An aspartate on a helix of the target, a charge set beside tyrosines and aliphatic side chains, was the most distinctive residue of this site. The target was an archaeal diphthamide synthase domain-containing protein, and the binder was a 64-residue miniprotein that met it with two helices.

Target sequence: MKLAALISGGKDSIYAAYIISNQHKIACLISFKSKRSDSYMFHIPNIDLVKLQAESMDIPLIFMESSGIKEKELNDIKKALKIAIKKYKIEGVVSGALASNYQKSRIDNICNELKLKSIAPLWHVNPEQYLKDLIINNFKAIITGIAADGLTKDFLGKEINNDFLNKIKKTKIHLAGEGGEYESLVLDCPLLNKRLKIKKAKIEMENYCTGKFIVEDAELVNK

Starting binder: GKAERQRQIAINYAKIDELQAIWNALEKELSETGSGKRSKELEEQMRAVIQAMWALRIDISELQ

Folding the sequences together gives this model.
């Protein structure tokens, strides 16, 4: 089956694309650049870096600007999927939806309208096991956003590895960061032919438990 | 039909539970194994088990 993968650049969307690629063809990637920093339908930390990820995957990218207005985001998704149907002959969509009924139902409804299969392989996965799977599958992802009591500046820019898992298990944070409690950026995984190297970044804190690791420059390098 | 899809979903979940038990045993052995040839073999076996479990999750997703 030919699929479009909805990607944000974070671990959930990229991991969903990775595991589905073992059974189906990812014919294109779809990502949105929001005019707003707080999109309701997409986790968009460092969204411009998704172009580097797509280049590294060697998979065509449909990259569209979204209004960031909740009601109009669904139209932007539908427009992108119509392009994917026409240009890449997709038969379905894969997403990294974990537990948000709002996110999953909206994707499912649009797919049903367009007669596309909707696949959410991470739906209601055990979050601890999911992080273990991600780590053993050689995903290199860093924390790029925090927004929850129990997370501090020291988490920003750190790799999601066994040490991170042990630390976050001591908190009340959803281990996979559902609801935006933390955000991530994938620097390397088996789906990428080259890895992302961060050349310049800064940390901006809004308060003691809310902040971002802002990538200002990055490049693709050989693994 | 719907009844057959639900039966196949239940079968697939039961297979995932069996694979989870295998993964747990491999993870335990890995935790007791020093870095080297055996630990690399264990990690490769764990990746194969993970791939099988995720394939079943995808099949479940497609049946829903």
């Amino acid at each position: 089956m030919k699929l479009a993968a909805l990607i944000s650049g974070g671990k959930d969307s990229i991991y969903a694309a990775y595991i589905i690629s073992n059974q189906h063809k990812i014919a294109c990637l779809i990502s949105f650049k929001s005019k707003r920093s707080d999109s309701y339908m997409f986790h968009i930390p460092n969204i411009d870096l998704v172009k580097l990820q797509a280049e590294s995957m060697d998979i065509p990218l449909i990259f569209m600007e979204s209004s960031g207005i909740k009601e109009k985001e669904l139209n932007d998704i539908k427009k992108a999927l119509k392009i994917a149907i026409k240009k890449y002959k997709i038969e379905g969509v894969v997403s990294g939806a974990l537990a948000s009924n709002y996110q999953k139902s909206r994707i499912d409804n649009i797919c049903n309208e367009l007669k596309l299969k909707s696949i959410a392989p991470l739906w209601h996965v055990n979050p601890e096991q999911y992080l273990k799977d991600l780590i053993i599958n050689n995903f290199k992802a860093i924390i790029t956003g925090i927004a929850a009591d129990g997370l501090t500046k020291d988490f920003l820019g750190k790799e999601i590895n066994n040490d991170f898992l042990n630390k976050i298990k001591k908190t009340k944070i959803h281990l996979a960061g559902e609801g935006g409690e933390y955000e991530s950026l994938v620097l390397d995984c088996p789906l990428l032919n080259k890895r992302l190297k961060i050349k310049k970044a800064k940390i901006e804190m809004e308060n003691y438990c809310t902040g971002k690791f802002i990538v200002e420059d990055a490049e693709l390098v050989n693994k | 039909g719907k009844a057959e899809r639900q039966r196949q979903i239940a079968i697939n979940y039961a297979k995932i539970d069996e694979l989870q038990a295998i993964w747990n045993a491999l993870e335990k052995e890995l935790s007791e194994t020093g870095s080297g040839k055996r630990s690399k073999e264990l990690e490769e076996q764990m990746r194969a088990v993970i791939q099988a479990m995720w394939a079943l999750r995808i099949d479940i997703s497609e049946l829903q």

All structures and changes in binding described here were predicted by computation; none was measured.

The binder's second helix made most of the interface, running from the target's Ile136 past Asp133 and Tyr15 to His24, while its first helix reached the target's Gln129 and Lys132. Each candidate was compared with its parent, the best design up to that point.

The first candidate changed isoleucine 58 to valine, where the binder's second helix rested against the target's Ile20, Gln23 and Pro121. It ranked higher and became the parent. Valine kept Ile20 and Gln23 but let go of Pro121, so a smaller branched side chain may simply have fitted more comfortably.

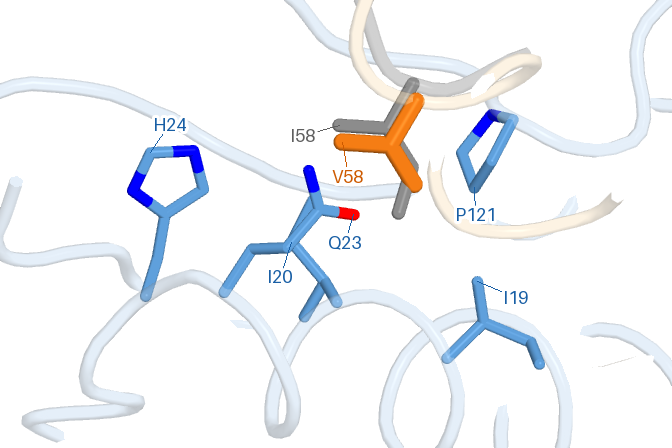
Isoleucine 58 to valine, with the old side chain gray, the new one orange and target residues, including Ile20, Gln23 and Pro121, blue. Dashes in these pictures mark polar contacts in a single prediction; the text counts only contacts that most of the models share.

Arginine 47 to tyrosine came with isoleucine 50 to leucine. The arginine had lain against the target's Ile136 and hydrogen-bonded to its backbone, and the isoleucine had touched Asp133 and Ile136. The pair was predicted to be neutral, and the parent stayed. Tyrosine traded the backbone bond for one to Asn137 and leucine kept the same partners, which suggested an even exchange.

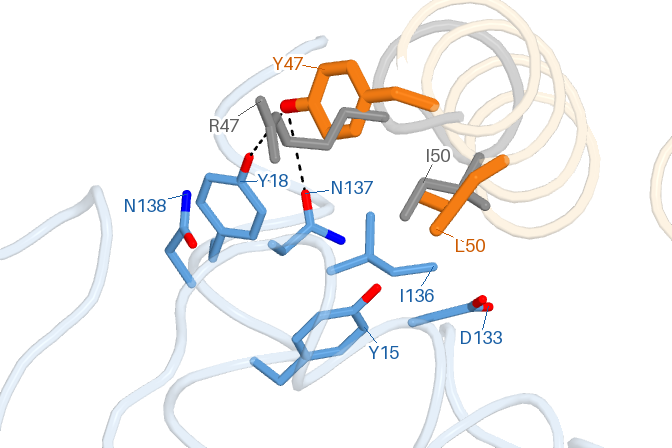
Arginine 47 to tyrosine and isoleucine 50 to leucine, near the target's Asp133, Ile136 and Asn137.

Tryptophan 54 to isoleucine altered the middle of the interface, where the indole had hydrogen-bonded to the target's Tyr15 and Asp133 and nestled among Tyr15, Ile19, Leu122 and Val125. The calculation strongly disfavored it. Isoleucine reached only Ile19, and the binder's Asp59 lost its bond to the target's Gln23. A short aliphatic group probably could replace neither the ring's breadth nor its polar nitrogen.

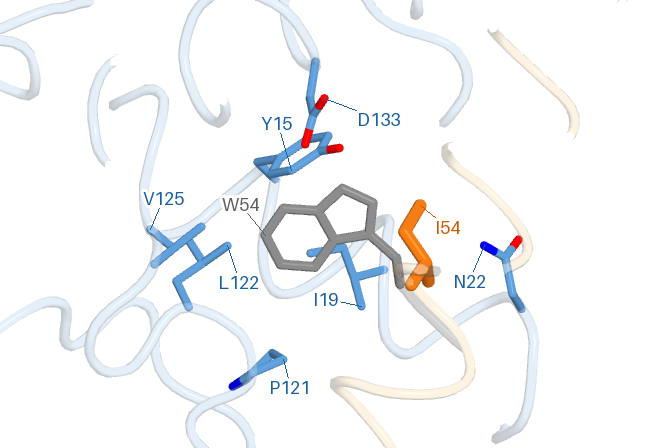
Tryptophan 54 to isoleucine, among the target's Tyr15, Ile19, Leu122, Val125 and Asp133.

The next candidate combined glutamine 51 to isoleucine with alanine 55 to asparagine. The glutamine had hydrogen-bonded to the target's Asn22, and the alanine's backbone to Gln23. This ranked lower. Isoleucine leaned on Tyr18 instead, asparagine added packing against Gln23, and the binder's Arg47 lost its backbone bond to the target. The new packing apparently did not repay the lost polar contacts, though neither edit could be blamed alone.

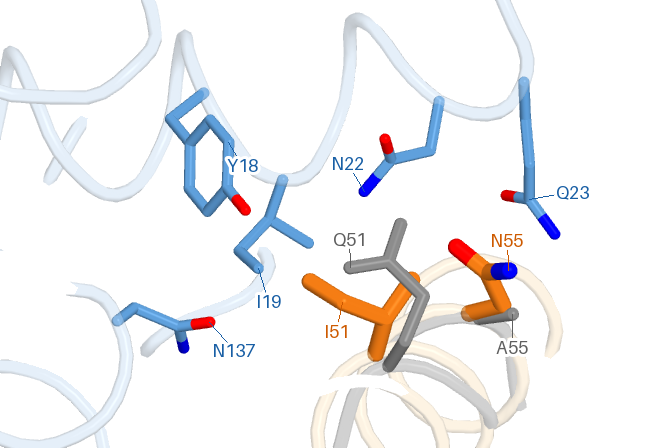
Glutamine 51 to isoleucine and alanine 55 to asparagine, beside the target's Tyr18, Asn22 and Gln23.

Glutamate 27 to methionine and glutamine 51 to threonine involved both helices, replacing the salt-bridge partner of the target's Lys132 and the hydrogen-bond partner of its Asn22. Together they were computed to be unfavorable. Methionine only grazed Ile136, and threonine scarcely reached Asn22. The likely cost was giving up polar interactions for little in return.

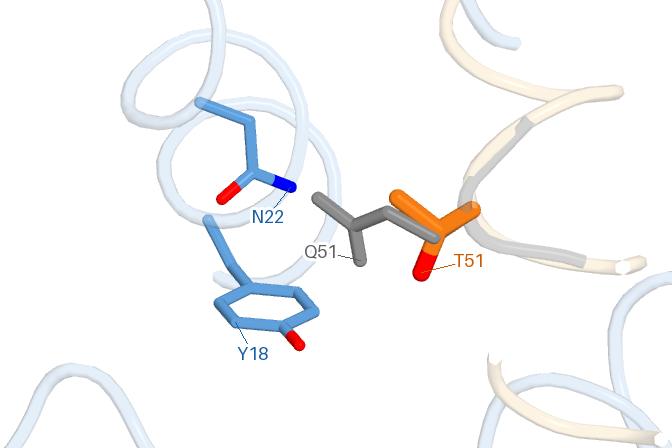
Glutamine 51 to threonine, with the target's Tyr18 and Asn22.

Arginine 57 to tyrosine was paired with valine 58 to isoleucine. The arginine had rested on the target's Val125, the valine on Ile20 and Gln23. The candidate ranked below its parent. Both new residues kept those partners, but the binder's Asp59 lost its bond to Gln23, and packing on the target's His24 and Ile136 was reduced. Extra bulk may have nudged the helix, consistent with the earlier preference for valine.

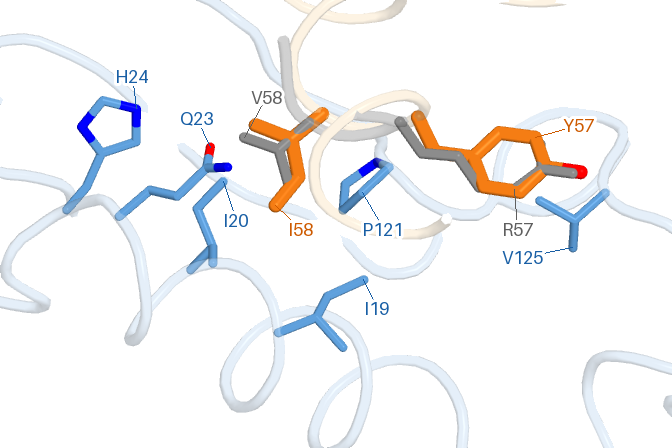
Arginine 57 to tyrosine and valine 58 to isoleucine, against the target's Ile20, Gln23 and Val125.

Arginine 47 to tryptophan and glutamine 51 to leucine replaced the side chains bonded to the target's Ile136 backbone and to Asn22. The combination was predicted to be deleterious. Tryptophan found a hydrogen bond to Asn137, but leucine merely brushed Tyr18, Asn22 and Asn137, and the binder's Glu27 lost its salt bridge. This asparagine-lined edge seemed a poor match for the more hydrophobic pair.

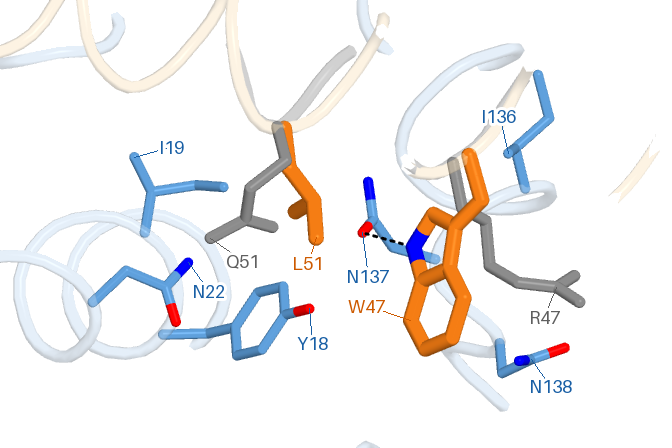
Arginine 47 to tryptophan and glutamine 51 to leucine, near the target's Tyr18, Asn22, Ile136 and Asn137.

Serine 61 to asparagine changed a residue near the binder's C-terminus that hydrogen-bonded to the backbone of the target's Ala120. The edit was disfavored by the calculation. Asparagine made the same bond, while the binder's Glu62 stopped packing against the target's His24. The contacts explained little, although a larger group may have been awkward so close to the target's backbone.

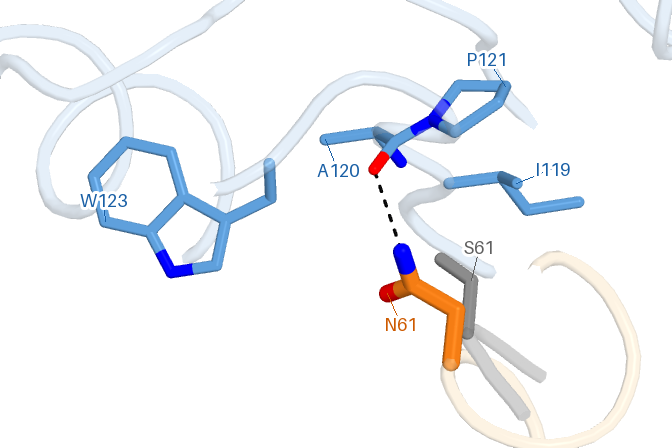
Serine 61 to asparagine, beside the target's Ile119, Ala120 and Pro121.

Arginine 47 to threonine was tried with methionine 53 to lysine. The arginine had held the target's Ile136, whereas the methionine had no consistent partner. The calculation favored this candidate, and both edits were carried forward. Threonine made only glancing contact with Ile136, but lysine formed a salt bridge with Asp133. The binder's Gln20, Trp54 and Arg57 also gained contacts with the target's Gln129, Tyr130 and Pro121, respectively. Pairing the aspartate's charge was a plausible cause, though the lysine was never tested alone.

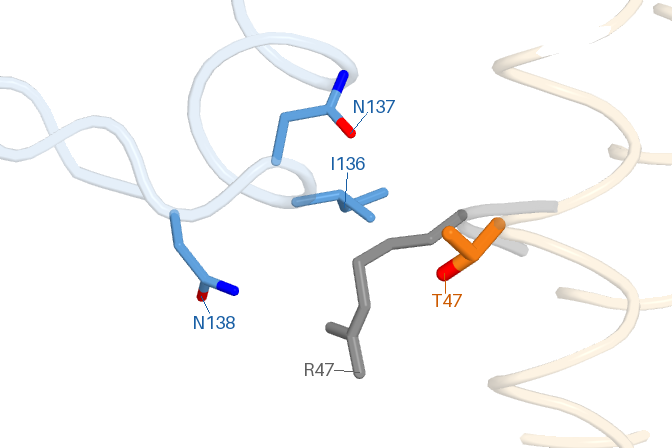
Arginine 47 to threonine, with the target's Ile136, Asn137 and Asn138.

On this parent, arginine 57 to tyrosine was combined with glutamate 62 to aspartate. Here the arginine had bonded to the target's backbone at Pro121 and Trp123 and touched Val125; the glutamate had bonded to His24 and lain against Ile119. The candidate ranked far lower. Tyrosine retained only Val125. Aspartate kept His24 and made a backbone bond to Lys117, but neither it nor the binder's Ser61 now packed on Ile119. An ill-fitting ring and the uncovering of Ile119 could both have contributed.

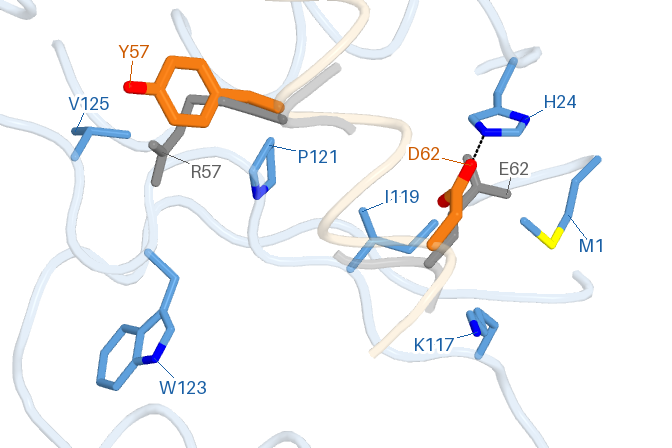
Arginine 57 to tyrosine and glutamate 62 to aspartate, near the target's His24, Ile119, Pro121 and Val125.

Glutamine 20 to methionine accompanied serine 61 to glutamine. On the first helix, the glutamine had packed against and hydrogen-bonded to the target's Gln129; the serine had touched Ile119 and bonded to the Ala120 backbone. These edits were computed to be highly unfavorable. Methionine kept the packing without the bond, and the new glutamine only skimmed Ile119 and the adjoining loop. As with asparagine, position 61 seemed to suit a smaller residue, though the lost Gln129 bond may also have mattered.

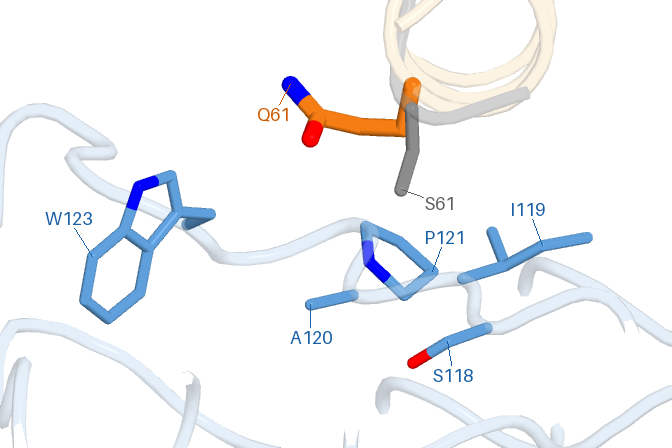
Serine 61 to glutamine, alongside the target's Ile119, Ala120, Pro121 and Trp123.

Glutamine 20 to histidine and tryptophan 54 to leucine replaced that same partner of the target's Gln129 and the ring lodged among its Tyr15, Ile19, Leu122, Val125 and Tyr130. The result was predicted to be severely deleterious. The binder could not be placed reliably, so no new contacts could be read. Given the isoleucine result at position 54, removal of the indole was the likelier cause.

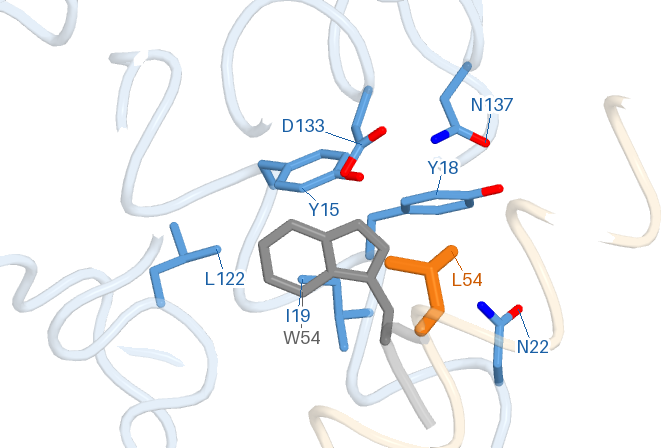
Tryptophan 54 to leucine, with the target's Tyr15, Ile19, Leu122 and Asp133.

Isoleucine 50 to serine and glutamine 51 to asparagine shortened adjacent residues. The isoleucine had lain on the target's Asp133 and Ile136, and in this parent the glutamine had bonded to Tyr18, Asn22 and Asn137. The pair ranked higher and gave the new parent. Serine hydrogen-bonded to Asp133 and Asn137, while asparagine hardly reached Tyr18 and Asn137. The binder's Glu43 and Met46 settled onto Ile136, and its Glu27 onto Lys132. A hydroxyl may have suited the polar neighbors well enough to offset the bonds lost at position 51, but the edits were not separated.

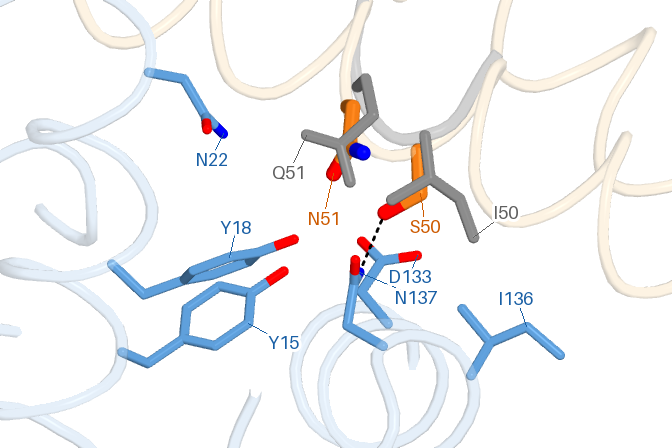
Isoleucine 50 to serine and glutamine 51 to asparagine, near the target's Tyr18, Asp133 and Asn137.

Glutamate 27 to asparagine then came with serine 50 to phenylalanine. The glutamate had paired with the target's Lys132, and the serine with Asp133 and Asn137. This candidate was heavily disfavored by the calculation. Asparagine made no lasting contact, and phenylalanine lay against Ile19, Asp133 and Asn137 without hydrogen bonds. The binder's Gln20 lost its bond, and its Trp23 shifted from the target's Gln129 and Lys132 to Ile136. Added bulk and a missing charge probably unseated the first helix between them.

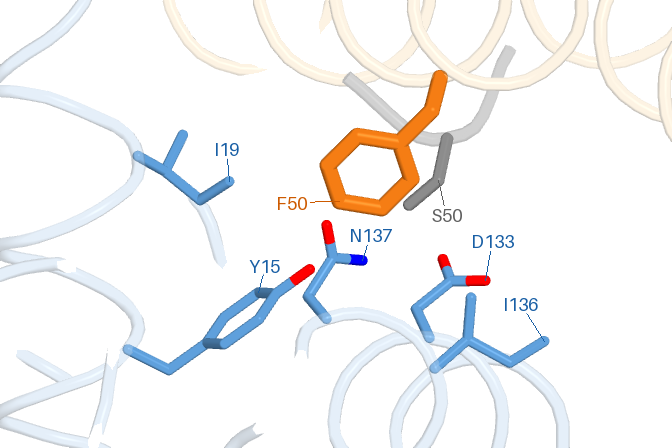
Serine 50 to phenylalanine, among the target's Ile19, Asp133, Ile136 and Asn137.

Lysine 53 to serine was joined by glutamate 62 to proline. The lysine had bridged to the target's Asp133, and the glutamate had engaged His24 and Ile119. The design ranked much lower. Serine found no steady partner, and proline kept only Ile119. Losing the salt bridge was a likely cost, and proline may also have distorted the end of the helix.

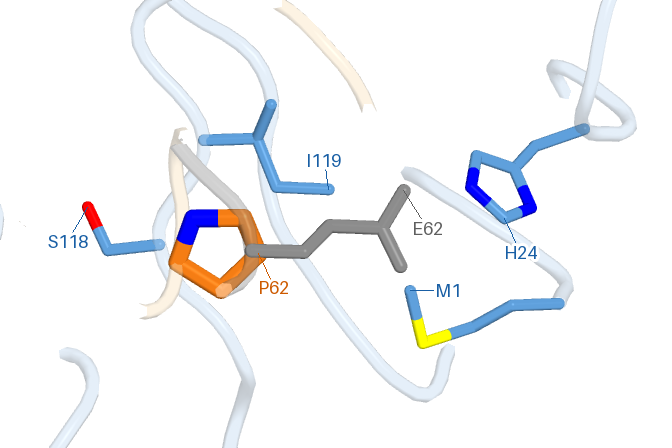
Glutamate 62 to proline, beside the target's His24 and Ile119.

Arginine 57 to isoleucine was combined with glutamate 62 to isoleucine. The arginine had touched the target's Val125 and bonded to the backbone of Pro121 and Trp123; the glutamate had bonded to His24 and packed on it and Ile119. The pair was predicted to be beneficial and was kept. The binder's Ile57 only brushed Pro121, while its Ile62 lay against His24 and Ile119 and made a backbone bond to Lys117. The old side-chain hydrogen bonds thus appeared dispensable, perhaps because nonpolar packing at position 62 compensated, although neither edit was isolated.

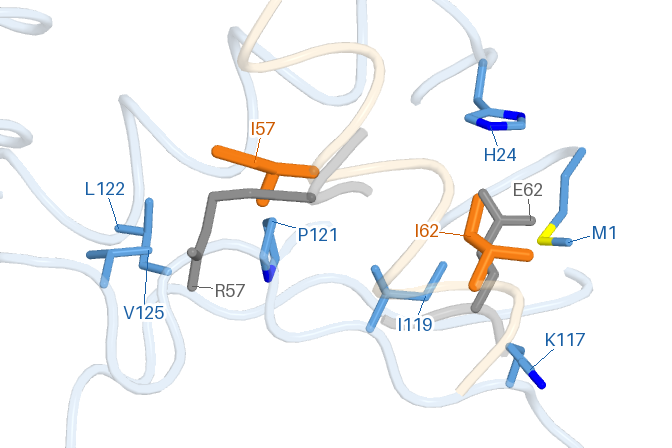
Arginine 57 to isoleucine and glutamate 62 to isoleucine, near the target's His24, Lys117, Ile119 and Pro121.

That candidate was the best overall and ranked far above the start, with a confidently predicted interface. It carried Thr47, Ser50, Asn51, Lys53, Ile57, Val58 and Ile62.

Final binder: GKAERQRQIAINYAKIDELQAIWNALEKELSETGSGKRSKELEEQMTAVSNAKWALIVDISILQ

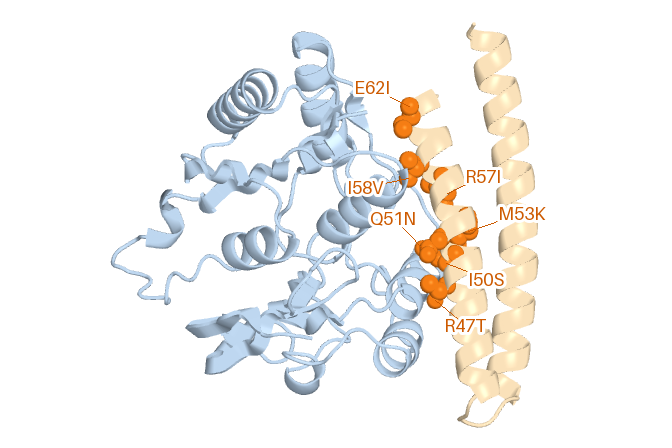
The final complex, with the target pale blue, the binder pale orange and side chains that differ from the start as orange spheres.

For this target, the predictions favored a binder anchored by Trp54, whose ring covered the patch formed by the target's Tyr15, Ile19, Leu122 and Val125. Around the target's Asp133 they favored polar partners, a small hydroxyl at binder position 50 and a positive charge at 53, which arrived alongside asparagine at 51 and threonine at 47. On the first helix, the higher-ranked designs kept Glu27 opposite the target's Lys132 and Gln20 opposite its Gln129. Toward the binder's C-terminus, they had valine at 58, serine at 61 and a side chain at 62 able to cover both His24 and Ile119 of the target.

The predictions argued against an aliphatic replacement for Trp54 and against larger amides at 61. With less certainty, because the evidence came from paired edits, they also disfavored phenylalanine at 50, hydrophobic residues at 51, tyrosine at 57, proline or aspartate at 62, and removal of the charge at 27 or 53.